# Pairing a minibinder with a strand of a Hydra stress protein

An exposed protein strand poses a double chemical problem. Its backbone offers hydrogen bonds to a partner strand in the right alignment, while the greasy side chains around it need a surface of matching shape. A binder has to supply both at once. Here the target is Universal stress protein A-like protein from Hydra vulgaris, and the binder is a 63-residue minibinder.

Target sequence: MSSGSRTILLAVDDSETSLNAFNWYVKNFHRNDDTLLLVHVHRMPELPTMGLMIGVVPMTQTYEAIIRTSIETSNQLLASYEQRCNDCQVASKTILADNHDSPGHVICNLAKSNNADIIITGQRGLGALSRVFLGSTSDYILHHAHIPIIVVPPKINDH

Starting binder: PDVEFDMVGRRLRVDDEVYVQHRAYIYPEDGDLIVHLFDEDDNLRFRLRIDKDGRVLEFRRLG

All structures and effects on binding come from a model, with no assay behind them.

In the starting design, the binder's fourth strand lies alongside the target's I149 to V151, joined through the backbones of binder A24 and I26. Binder P28 and L33 meet the target's W24, and a loop carrying binder M7 and V8 rests near target D117 and I118. Each candidate is made from the running best and compared with it.

## I26T

What happens when threonine replaces isoleucine in the binder's fourth strand?

Prediction: Binding is greatly reduced. I26 hydrogen-bonds through its backbone to target I149 and V151 and lays its side chain against I150. With T26, the model finds no reliable placement for the binder. Threonine keeps the branched shape but is smaller and carries a hydroxyl, probably a poor match for I150. The starting design stays.

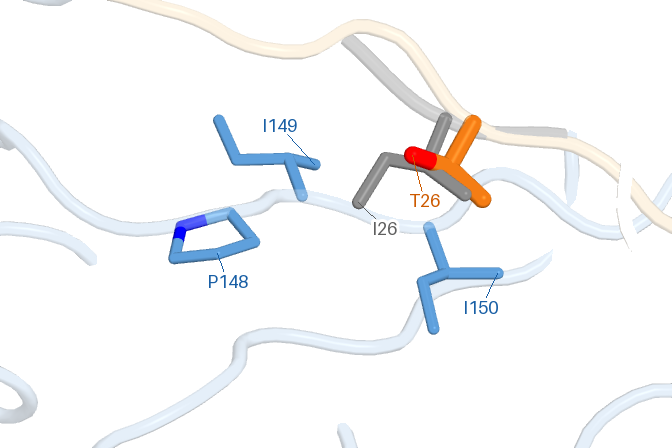
I26T near target P148, I149 and I150, with the old side chain gray, the new one orange and target residues blue. Throughout, dashed lines are the polar contacts of just the one model drawn; the description keeps to bonds found in a majority of the models.

## P28I/D42T

How does the binder fare with isoleucine further along that strand and threonine in a loop?

Prediction: It is expected to bind far more weakly and is set aside. Binder P28 nestles against target W24, V152 and P153, whereas D42 only grazes H143. The candidate has no dependable bound structure. Losing proline's compact ring against tryptophan is a plausible cause, but neither replacement is tested alone.

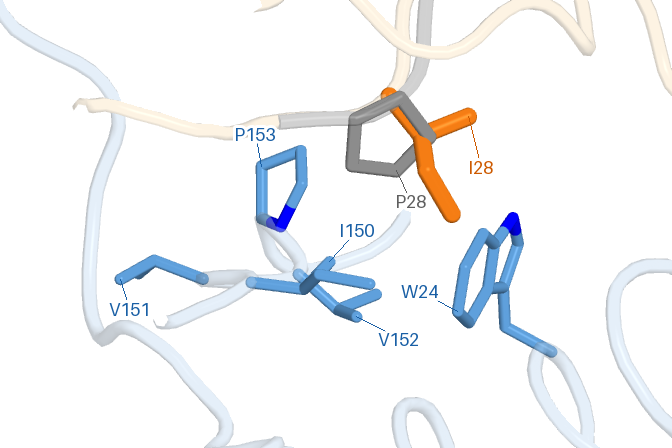
P28I, laid onto the earlier design's pose, with target W24, V152 and P153.

## R10L/A24W

What follows from leucine in the second strand and tryptophan in the fourth?

Prediction: Affinity decreases sharply, so neither is kept. Binder R10 hydrogen-bonds to the backbone of target H146, and both R10 and A24 touch P148. The model cannot settle on a complex for the candidate. Leucine's side chain cannot donate a hydrogen bond and tryptophan demands much more room, so either could contribute.

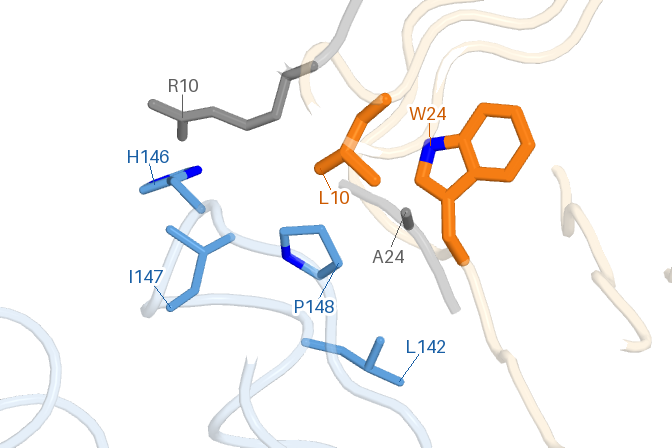
R10L/A24W beside target L142, H146, I147 and P148.

## I26E

What does glutamate do at binder position 26?

Prediction: The replacement greatly diminishes binding, and the starting design remains the running best. The position of the binder becomes uncertain. A carboxylate in place of I26 would have to shed water beside the target's nonpolar I150, which is likely to be costly.

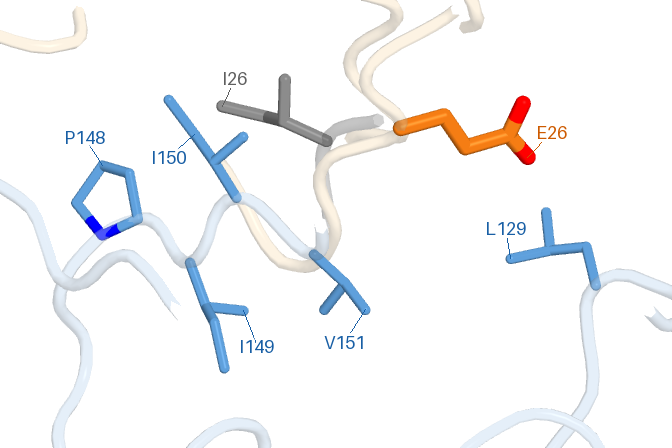
I26E, laid onto the earlier design's pose, near target I149, I150 and V151.

## R10H/K52R

How do histidine in the second strand and arginine in a loop compare?

Prediction: Binding is essentially unchanged, and the pair is not adopted. Binder H10 gives up arginine's hydrogen bond to target H146, but keeps P148 and adds I147. R52 brushes target K27 and N28, much as K52 brushed N28. The hydrogen bond seems dispensable here, perhaps because ring contact makes up for it.

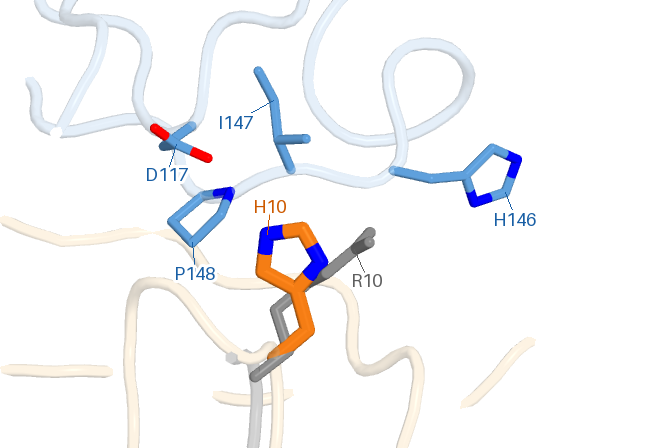
R10H with target D117, H146, I147 and P148.

## R23H/G63Q

What is the effect of histidine in the fourth strand and glutamine at the binder's C-terminus?

Prediction: Affinity increases, making this the running best. Binder R23 lay against the target helix at L142 and H143, while H23 holds only L142. Position 63 has no lasting target contact with either residue. A compact, mostly neutral ring may suit leucine better than a long cation, but the contacts show no clear gain and the credit belongs to the pair.

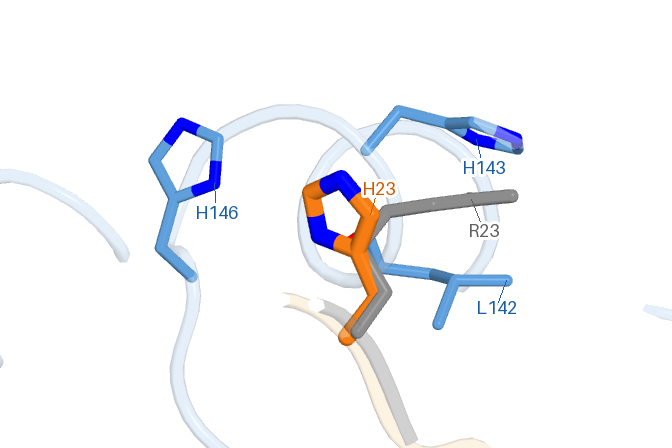
R23H beside target L142, H143 and H146.

## H23V/I26V

What happens with valine at both of these fourth-strand positions?

Prediction: The candidate is far inferior by the score and is dropped. Binder V23 still meets target L142, and V26 keeps the backbone pairing and the I150 contact. Elsewhere, binder D42 gains a hydrogen bond to H143 and P28 loses V152. Smaller side chains may fill the interface less well, though such modest contact changes hardly explain so large a fall.

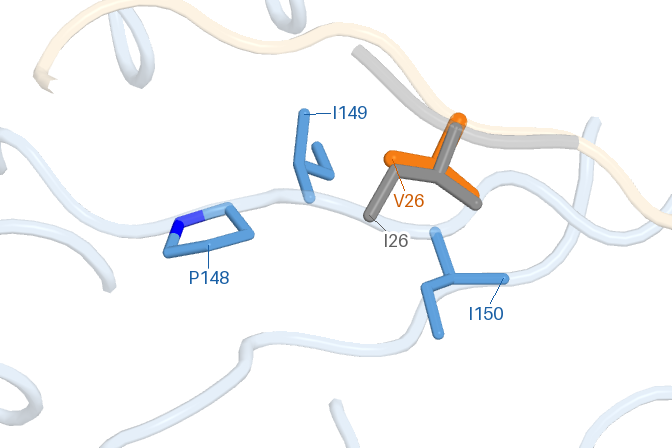
I26V with target P148, I149 and I150.

## A24E

How does glutamate compare with alanine at binder position 24?

Prediction: Binding is much weaker, and alanine stays. A24 sets its methyl group against target P148 while its backbone pairs with I149. E24 yields no trustworthy complex, suggesting that a longer, charged side chain fits poorly so close to the paired strands.

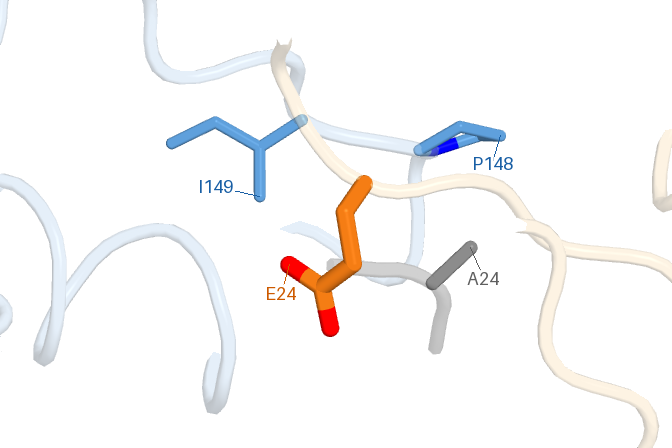
A24E, laid onto the earlier design's pose, near target P148 and I149.

## Y27R

What comes of exchanging a fourth-strand tyrosine for arginine?

Prediction: Affinity decreases steeply, leaving the running best as it is. Binder Y27 only skims target V132 and V151, yet with R27 the model cannot place the binder with any certainty. Those light contacts do not explain the loss. The ring may support the binder's own strand, or a positive charge may be unwelcome near target R131.

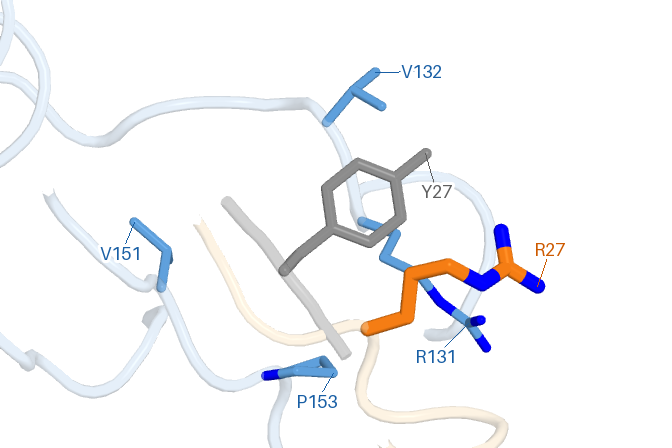
Y27R, laid onto the earlier design's pose, with target R131, V132, V151 and P153.

## V8I

What does one extra carbon do in the binder's early loop?

Prediction: It boosts binding, and I8 joins the running best. V8 touches target R6 and D117, and I8 keeps both while also reaching I118. The longer branch probably helps by covering more nonpolar surface without disturbing the existing fit.

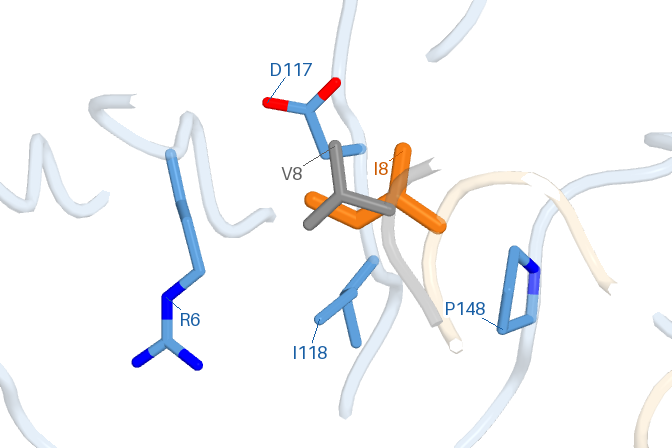
V8I among target R6, D117, I118 and P148.

## R10K/Y25F

How does the binder respond to lysine in the second strand and phenylalanine in the fourth?

Prediction: Binding is reduced, so both are discarded. Binder K10 preserves arginine's contacts with target H146 and P148. Y25 hydrogen-bonds to the backbone of R131 and touches V132, L134, L142 and V151. F25, lacking the hydroxyl, loses R131 and V132, and binder M7 also slips off F29. These losses could matter, but the two replacements cannot be separated.

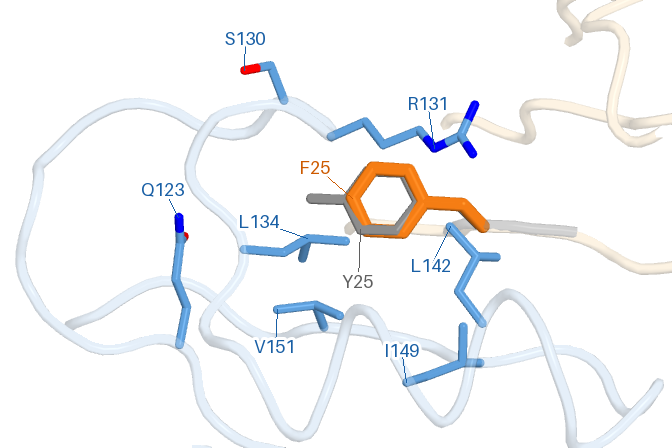
Y25F near target R131, L134, L142 and V151.

## Y25L

What about leucine in place of that tyrosine?

Prediction: The candidate binds more tightly in the model and becomes the running best. Binder L25 keeps target L134 and L142 but gives up V132, V151 and the hydrogen bond to R131. That bond is evidently not required. An aliphatic side chain may sit among the target's leucines more comfortably than an aromatic ring, even with fewer contacts.

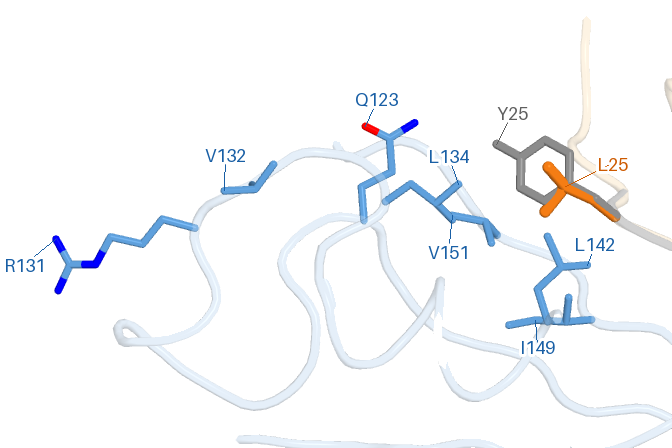
Y25L with target R131, V132, L134, L142 and V151.

## R10E/I26R

What results from glutamate in the second strand and arginine in the fourth?

Prediction: Binding is drastically reduced, and neither carries forward. No convincing bound arrangement emerges. Binder E10 cannot donate arginine's hydrogen bond to target H146, and R26 would bring a charge against I150. The latter echoes I26E, although both replacements may share the blame.

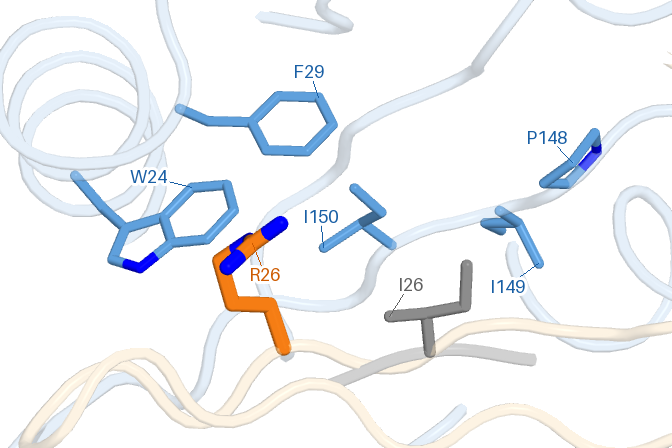
I26R, laid onto the earlier design's pose, near target W24, F29 and I150.

## Q21G/F38Y

How do glycine in a loop and tyrosine in the fifth strand affect the design?

Prediction: The pair is superior by the score and enters the running best. Binder position 21 has no persistent target contact before or after. F38 grazes target L142, while Y38 grazes R131. Binder M7 loses P148, and H23 loses a hydrogen bond it had been making to the L142 backbone. The contacts do not account for the gain, which might reflect an easier turn at glycine or a hydroxyl suited to the interface rim.

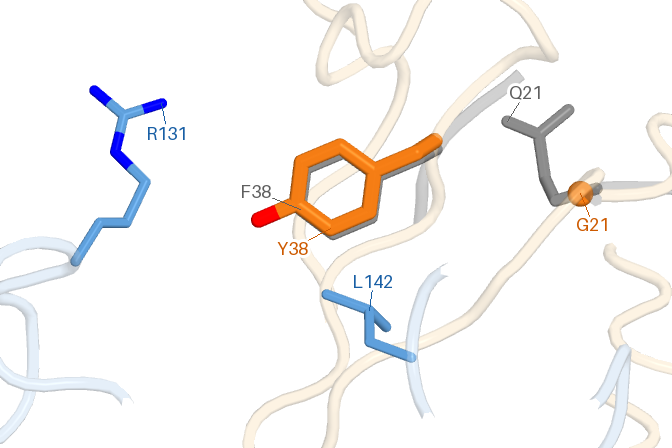
Q21G/F38Y, with target R131 and L142.

## A24V

What does valine do at binder position 24?

Prediction: Affinity decreases, and alanine is retained. V24 still touches target P148 and pairs with I149, but binder L25 loses L142 and D42 loses H143. Valine generally suits strands, yet here its extra bulk appears to nudge the binder away from the target helix.

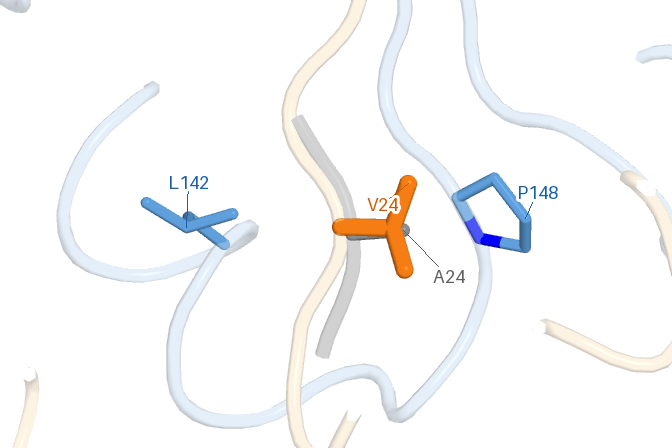
A24V beside target L142 and P148.

## A24W/R47Y

What happens when tryptophan at position 24 is combined with tyrosine in the sixth strand?

Prediction: The candidate is expected to bind far more weakly and is not kept. Binder W24 maintains alanine's contacts with target P148 and I149, and position 47 stays clear of the target. Binder M7 trades F29 for P148, R10 gains I147, and L25 loses L142, as it did with V24. Crowding at position 24 would fit this shift, though R47Y may also contribute.

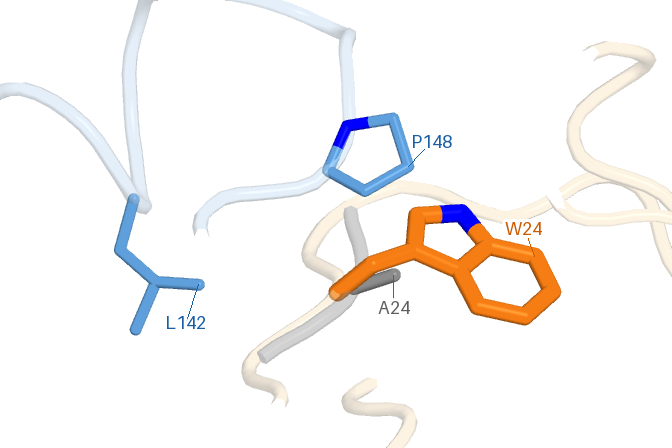
A24W beside target L142 and P148.

## I26F

How does an aromatic ring fare at binder position 26?

Prediction: It strongly diminishes binding, so isoleucine stays. F26 keeps the backbone pairing and spreads across target P148, I149 and I150, and binder M7 gains I150. However, binder I8 loses R6 and I118, and A24 loses P148. The ring seems to win its contacts by displacing its neighbours, suggesting that shape matters here as well as hydrophobicity.

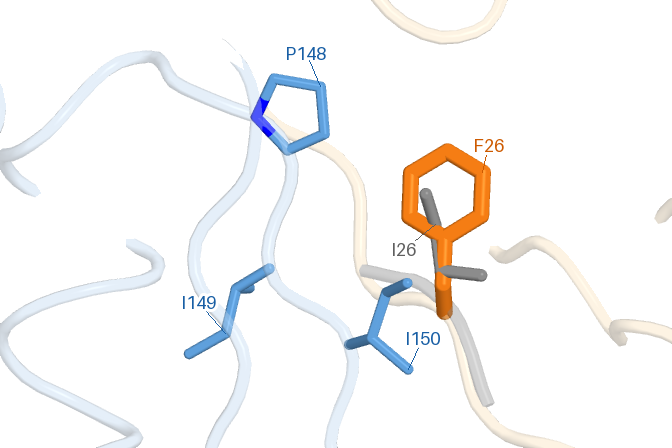
I26F with target P148, I149 and I150.

## The resulting design

The best design overall carries V8I/Q21G/R23H/Y25L/F38Y/G63Q. It is predicted to bind far more tightly than the starting binder, and its interface is modelled with confidence.

Final binder: PDVEFDMIGRRLRVDDEVYVGHHALIYPEDGDLIVHLYDEDDNLRFRLRIDKDGRVLEFRRLQ

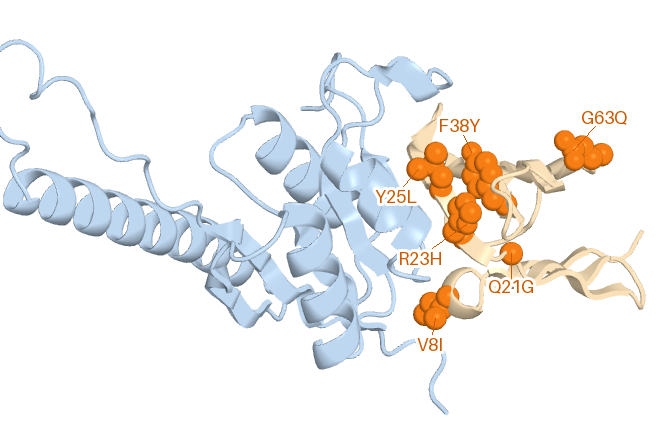
The final complex, with the target pale blue, the binder pale orange and side chains that differ from the start as orange spheres.

## What this target wants

The predictions favor a binder strand paired with target I149 and V151 through positions 24 and 26. They prefer a tiny alanine at 24, against P148, and isoleucine at 26, against I150. Every candidate that enlarges the first or replaces the second is predicted to bind more weakly.

Around that core, they favor aliphatic side chains of moderate size: leucine at binder position 25, which meets target L142 and V151 in the final model, and isoleucine at 8, which reaches I118. Tyrosine is preferred to arginine at 27, where it ends up against target L129. Binder M7, P28 and L33 cover the patch around target W24 and F29, though their individual importance is not established.

The rim accommodates polar groups, with binder R10 (or possibly histidine) near target H146 and P148, H23 against L142 and H143, and D42 hydrogen-bonded to H143. The predictions argue against charge at 24 or 26, against a smaller or aromatic residue at 26, and against adding contacts at the expense of a neighbour's fit.